Q: A phenylalanine on a loop marks this site on the molybdopterin synthase sulfur carrier subunit from Pasteurellaceae. How does a 92-residue minibinder sit against it?

The target is: MSVSNNTFKILYFAVFQEKANKSEEIRPLSDSLTAEMLFSNICTELGVELSQKQVRVSVNHQFTAWDTVIMPNDIVAFIPPVAGG

The starting binder is: PESYEELMREVERARSRREFRRARRRIRRALRRGELSRIDFVDLMLEAYARARDFRGLMRLARDIRRNPAFSPRLARQLAGMIFERIERELR

Modelled complex:
């Protein structure tokens, strides 16, 4: 039986990268963490003023629903709009 | 004005080659009118081509993203990677 790391990775782009001052981060995974909950936490922590309607979330290189549960070793990205729009 | 949700519903309902082409035309028009962000445009076009199993279209989308200076090189690689992952899944 292997012991899995209970962590996941966030990729930061555009305003998220600027506010975080890093391009990626590994975080501990809490129980039942959804993409929506993570987004709210990240925006609060970084002072990013974007809504879910302005952003797309991806998990493991696929655009996903906001209610997607984050799993160990997932790679999550929040992709804000580019060049206005 | 077109919304992301309306356009995605059209993509999800499409079944024929003609219907997918119509959906893509509406998506391109919405982008030209400033009604979609570039990321929403990529998402919608990816889904339209993938559901149509139009792998040449997916490859063109990936190349167009890499050539567009509005996308940073890092973001362009991420988006193109997402397209290639979808191609692999559809080929199963």
């Amino acid at each position: 039986m292997s012991v899995s790391n209970n962590t996941f990775k966030i990729l930061y782009f555009a305003v998220f990268q600027e506010k975080a001052n890093k391009s990626e981060e590994i975080r501990p995974l809490s129980d039942s963490l959804t993409a929506e909950m993570l987004f709210s936490n990240i925006c609060t922590e970084l002072g990013v003023e974007l809504s879910q309607k302005q952003v797309r979330v991806s998990v493991n290189h696929q655009f996903t629903a906001w209610d997607t549960v984050i799993m160990p070793n997932d790679i999550v990205a929040f992709i804000p709009p580019v060049a206005g729009g | 004005p077109e919304s992301y949700e309306e356009l995605m519903r059209e993509v999800e309902r499409a079944r024929s080659r003609r219907e997918f082409r119509r959906a893509r035309r509406r998506i391109r028009r919405a982008l030209r009118r400033g009604e979609l962000s570039r990321i929403d445009f990529v998402d919608l076009m990816l889904e339209a081509y993938a559901r149509a199993r139009d792998f040449r279209g997916l490859m063109r989308l990936a190349r167009d993203i890499r050539r567009n200076p509005a996308f940073s090189p890092r973001l362009a690689r991420q988006l193109a990677g997402m397209i290639f992952e979808r191609i692999e899944r559809e080929l199963r």

A: Binder helix 5 lies against that residue, Phe13, and the target loop spanning His61 to Phe63. Helix 3 meets target Arg56, Phe63, Ile79 and Val82. These structures, and every verdict on whether a substitution helps, harms or preserves binding, are computed rather than measured.

Q: Take binder glutamine 78 to arginine with methionine 82 to valine, both in helix 5. Gln78 touches target Phe13, and Met82 touches Ser58, His61, Gln62 and Phe63. What happens?

A: By the model, the mutant is far less likely to bind than the start. No reliable pose emerges, so contacts cannot show which substitution is responsible.

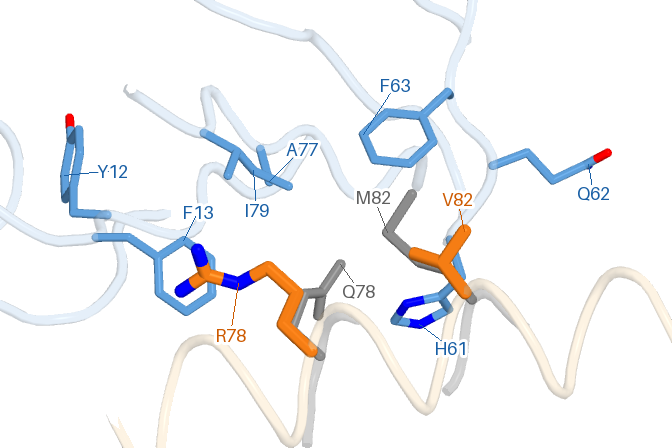
Arg78 and Val82 are overlaid on the earlier pose near target Phe13 and Phe63, with old side chains gray, new ones orange and target residues blue. Only one of the repeated predictions is pictured each time, with dashes for its possible hydrogen bonds; the text follows the consensus of the predictions, so the two can differ.

Q: What about aspartate 40 to glutamate with arginine 74 to tyrosine? Asp40, in helix 3, forms a salt bridge with target Arg56. Arg74, in helix 5, hydrogen-bonds to the backbone of target Tyr12 and Ser23 and rests against Phe13 and Ser23.

A: This pair is far inferior by the score and cannot be placed with confidence. Either substitution could disturb a polar anchor.

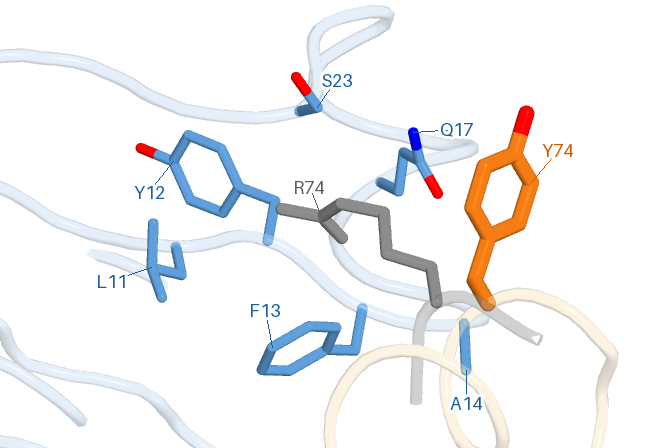
Arginine 74 to tyrosine is shown near target Tyr12, Phe13 and Ser23.

Q: And arginine 74 to leucine alone, starting from those same contacts?

A: It is less likely to bind, by the model. Leu74 still touches target Phe13, but its hydrocarbon side chain cannot donate hydrogen bonds to the backbone, which probably explains the loss.

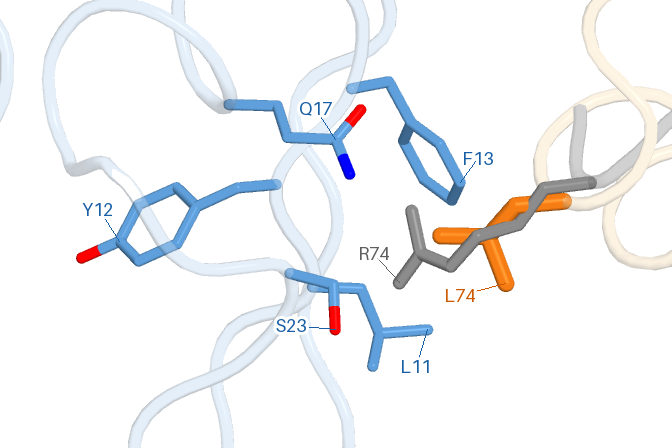
Arginine 74 to leucine appears beside target Tyr12, Phe13 and Ser23.

Q: How does arginine 74 to isoleucine fare at that patch?

A: By the score it is far inferior to the start, with no dependable pose. Isoleucine also lacks those donors, and its branching near the backbone may suit the helix less than leucine's shape does.

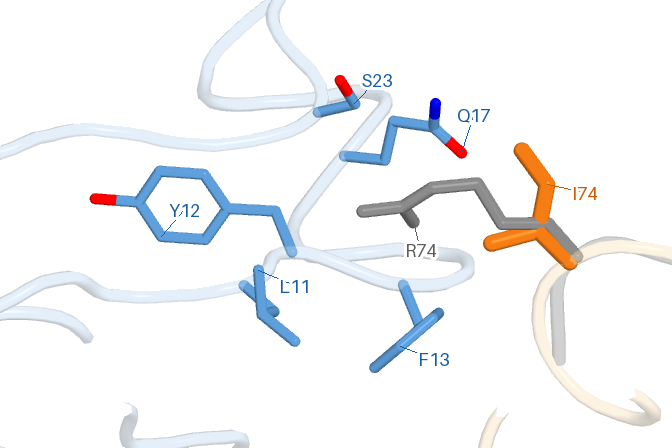
Target Tyr12, Phe13 and Ser23 frame arginine 74 to isoleucine.

Q: What of methionine 82 to isoleucine, where Met82 touches target Ser58 and His61 through Phe63?

A: The model finds this mutant more likely to bind, and it becomes the current lead. Ile82 rests against just His61 and Phe63. A compact, less flexible hydrophobic side chain may fit those rings at a lower cost in lost motion.

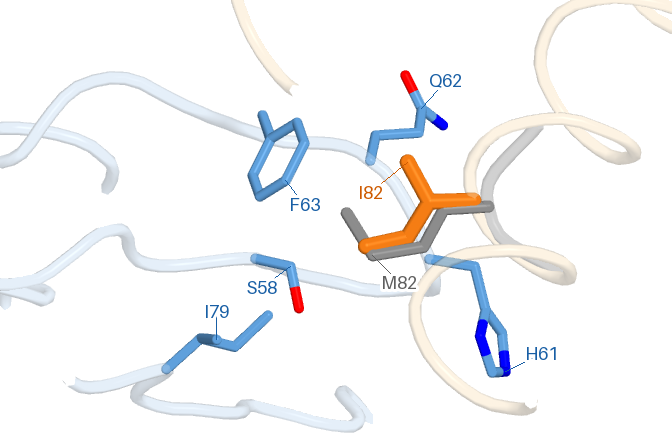
Methionine 82 to isoleucine is drawn with target Ser58, His61, Gln62 and Phe63.

Q: Keeping Ile82, consider valine 42 to methionine with arginine 74 to glutamate. Val42, in helix 3, only grazes target Phe63, while Arg74 now also hydrogen-bonds to target Gln17.

A: The score puts this as inferior to the current lead. Met42 settles against Phe63, binder Leu79 reaches target Ile79, and Glu74 keeps only the Phe13 contact. Lost hydrogen bonds may outweigh the added packing, though the substitutions are not separated.

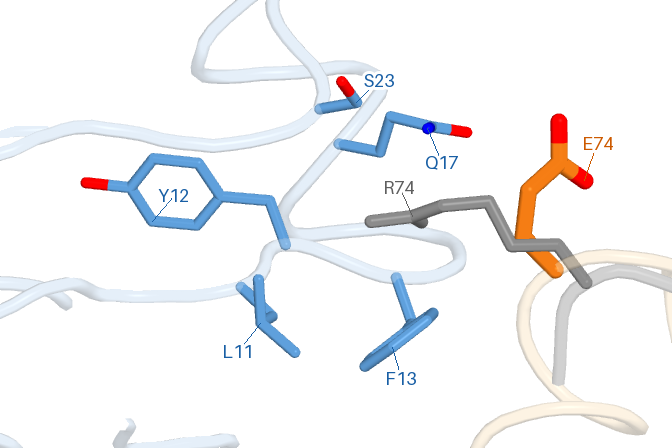
Arginine 74 to glutamate is shown near target Phe13, Gln17 and Ser23.

Q: What about glutamine 78 to glutamate with isoleucine 82 to serine? Gln78 leans on target Phe13, and Ile82 on His61 and Phe63.

A: Binding is far less likely, by the model, and the pose is uncertain. Small, polar serine may leave those rings uncovered, but this pair alone cannot assign the blame.

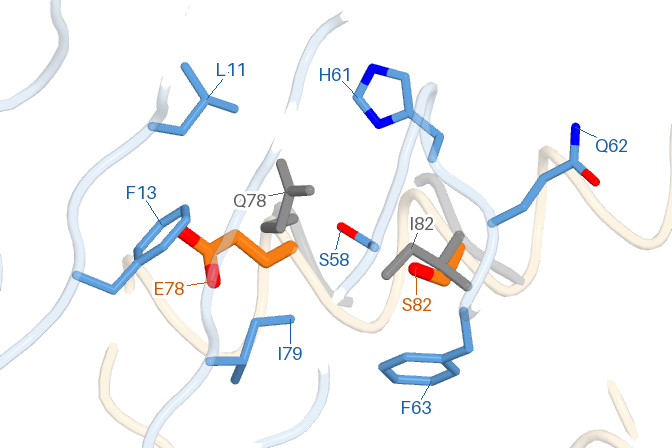
Glu78 and Ser82 are overlaid on the earlier pose near target Phe13, His61 and Phe63.

Q: And tyrosine 49 to leucine with glutamine 78 to glutamate? Tyr49, in helix 3, has no persistent target contact, and Gln78 touches Phe13.

A: This mutant is superior by the score and becomes the current lead. Glu78 keeps Phe13 and hydrogen-bonds to target His61, while Leu49 makes no lasting contact. Binder Leu31 gains target Gly84, binder Arg38 gains hydrogen bonds to the backbone of Val82 and Ala83, and binder Glu85 leaves His61. Carboxylate pairing with histidine may help, but neither substitution can take sole credit. Since Glu78 is acceptable here, Ser82 looks the likelier cause of the previous loss.

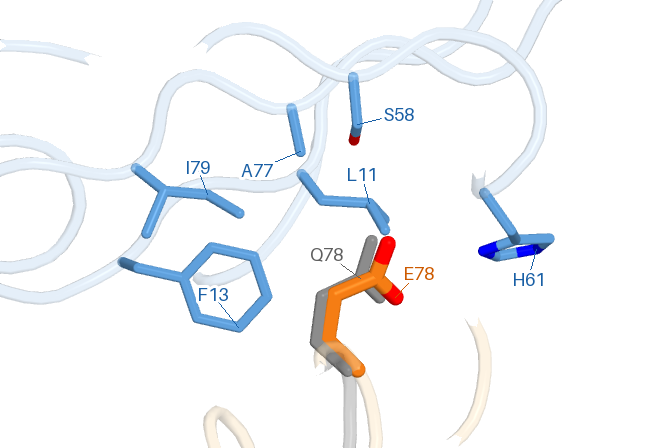
Glutamine 78 to glutamate appears with target Phe13, Ser58 and His61.

Q: Carrying Leu49, Glu78 and Ile82 forward, what does arginine 38 to alanine do? Besides those hydrogen bonds, this helix 3 residue lies along target Val82, Ala83 and Gly84.

A: It is about as likely to bind, by the model, so the current lead stays. Ala38 touches only Val82, and binder Leu31 loses Gly84. Binder Ile39 trades target Pro81 and Val82 for Phe63, and binder Leu75 gains Ile79. That repacking may offset the losses.

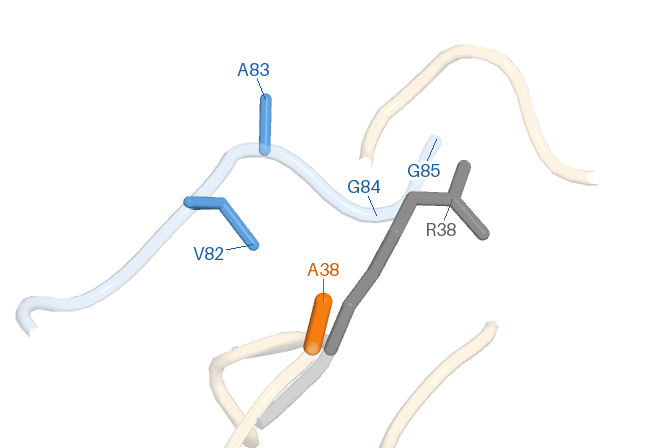
Arginine 38 to alanine is drawn beside target Val82 through Gly85.

Q: What about arginine 74 to lysine, where Arg74 engages target Tyr12, Phe13, Gln17 and Ser23?

A: By the score, it is inferior. Lys74 retains the backbone hydrogen bonds and Phe13 but loses the Gln17 bond and the packing against Ser23, although binder Glu78 gains a hydrogen bond to target Ser58. Charge alone seems insufficient, perhaps because arginine's broad guanidinium group reaches more partners.

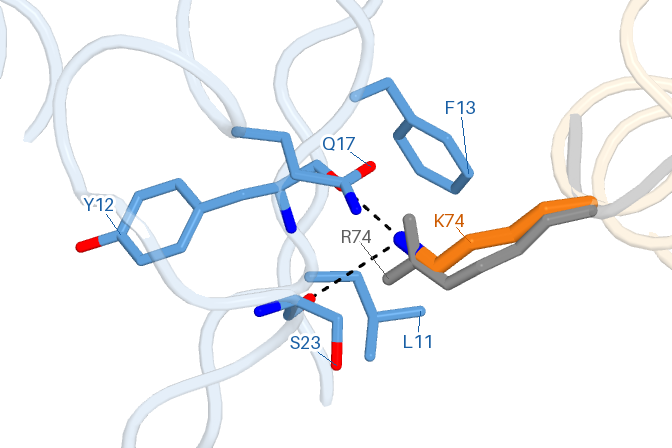
Target Tyr12, Gln17 and Ser23 surround arginine 74 to lysine.

Q: Consider tyrosine 4 to glutamine with leucine 31 to asparagine. Tyr4, in helix 1, rests on target Arg56, and Leu31, in helix 2, on Gly84.

A: The model makes this mutant far less likely to bind. Neither new residue holds a target contact, and binder Arg38 loses its backbone bond to Val82 and its packing against Ala83 and Gly84. Smaller polar side chains may remove useful nonpolar surface at either position.

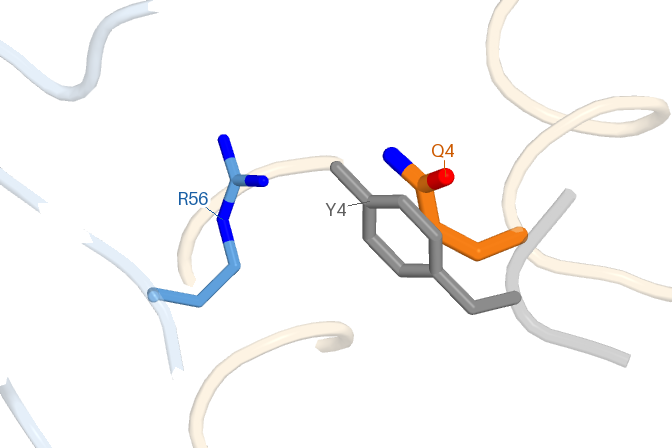
Tyrosine 4 to glutamine is shown beside target Arg56.

Q: How about aspartate 40 to tryptophan, at the salt bridge with target Arg56?

A: It is roughly level by the score and is not kept. Trp40 lies against target Val55 and Arg56. Binder Ile39 and Val42 gain Phe63 and binder Leu75 gains Ile79, while binder Tyr4, Leu31 and Ser37 lose Arg56, Gly84 and Pro81, respectively. Packing apparently can stand in for the salt bridge.

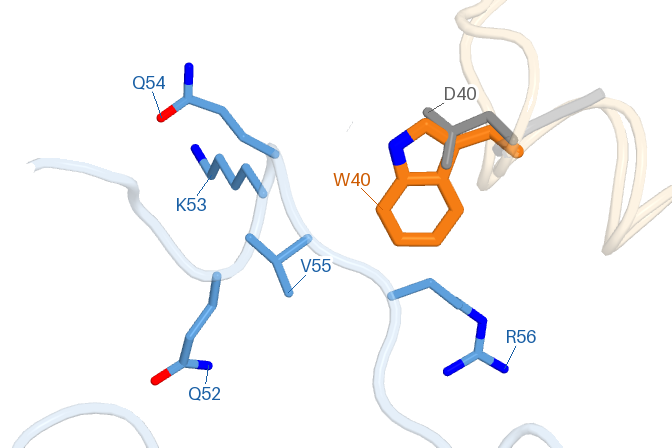
Aspartate 40 to tryptophan appears near target Val55 and Arg56.

Q: And arginine 38 to proline, where Arg38 holds target Val82 through Gly84?

A: The likelihood of binding is essentially unchanged, by the model, and the current lead stands. Pro38 touches only Val82, with the same surrounding shifts as for alanine. Proline is perhaps tolerated because this position lies at the start of its helix.

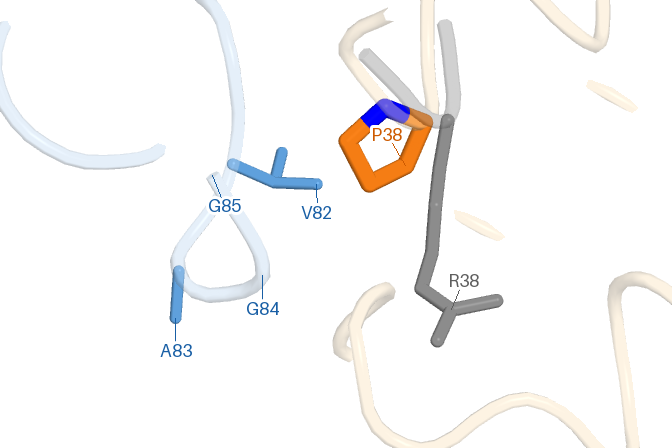
Arginine 38 to proline is drawn with target Val82 through Gly85.

Q: What of arginine 74 to tryptophan with arginine 89 to histidine? Arg74 has its network around target Phe13, and Arg89, farther along helix 5, touches and hydrogen-bonds to target Gln62.

A: The pair is inferior by the score. Trp74 keeps the Tyr12 backbone bond and contact with Phe13 and Ser23, but loses the hydrogen bonds to Ser23 and Gln17. His89 has no stable partner, and binder Leu31 loses Gly84. Either set of missing bonds could matter.

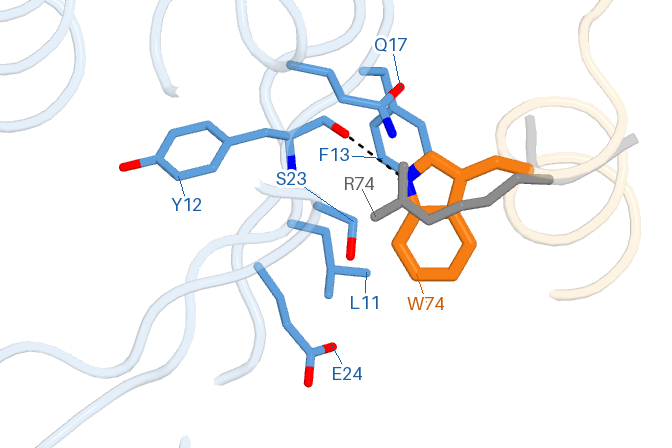
Arginine 74 to tryptophan is shown among target Tyr12, Phe13, Gln17 and Ser23.

Q: What about tyrosine 4 to glutamate with arginine 74 to lysine? Tyr4 touches target Arg56, and Arg74 has that same network.

A: By the model it is far less likely to bind, with no trustworthy pose. Lys74 alone costs less, so Glu4 seems to add harm. Arg56 may prefer an aromatic face here even to an opposite charge.

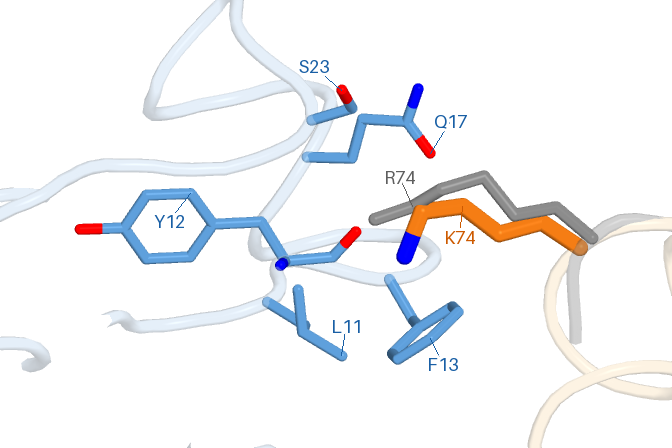
Arginine 74 to lysine is overlaid on the earlier pose near target Tyr12, Phe13 and Ser23.

Q: And leucine 79 to arginine? This helix 5 residue only brushes target Phe63 and Ile79.

A: That mutant is far inferior by the score and has no convincing placement. A long, charged side chain probably fits poorly beside this hydrophobic patch.

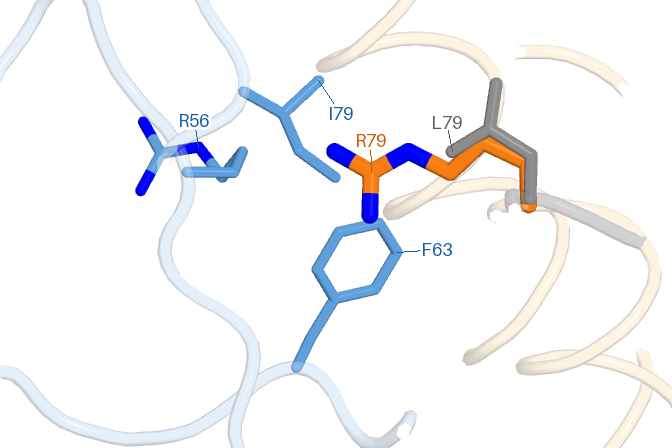
Leucine 79 to arginine is overlaid on the earlier pose near target Arg56, Phe63 and Ile79.

Q: Which design comes out best overall?

A: The one combining tyrosine 49 to leucine, glutamine 78 to glutamate and methionine 82 to isoleucine. By the model it is far more likely to bind than the start, and its interface is predicted with confidence.

Its sequence is: PESYEELMREVERARSRREFRRARRRIRRALRRGELSRIDFVDLMLEALARARDFRGLMRLARDIRRNPAFSPRLARELAGIIFERIERELR

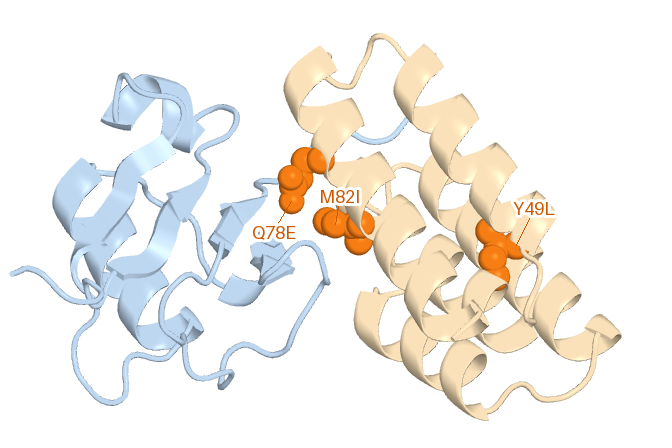
The whole complex shows the target pale blue and the binder pale orange, with side chains that differ from the start as orange spheres.

Q: What does this target want from a binder?

A: The predictions favor arginine at binder position 74, lying on target Phe13 and hydrogen-bonding to Gln17 and the backbone of Tyr12 and Ser23. They favor hydrophobic isoleucine at 82 against target His61 and Phe63, and apparently an aromatic residue at 4 against Arg56. Binder Glu78, bonded to His61, is favored together with Leu49. Binder Ile39, Leu46 and Leu75 supply further nonpolar packing, and Arg89 bonds to target Gln62, though none is substituted alone.

Binder position 38 accepts alanine or proline, and 40 accepts tryptophan, without predicted gain. The predictions argue against replacing Arg74, even with lysine, against arginine at 79 and, less certainly, against small polar residues at 4, 31 or 82.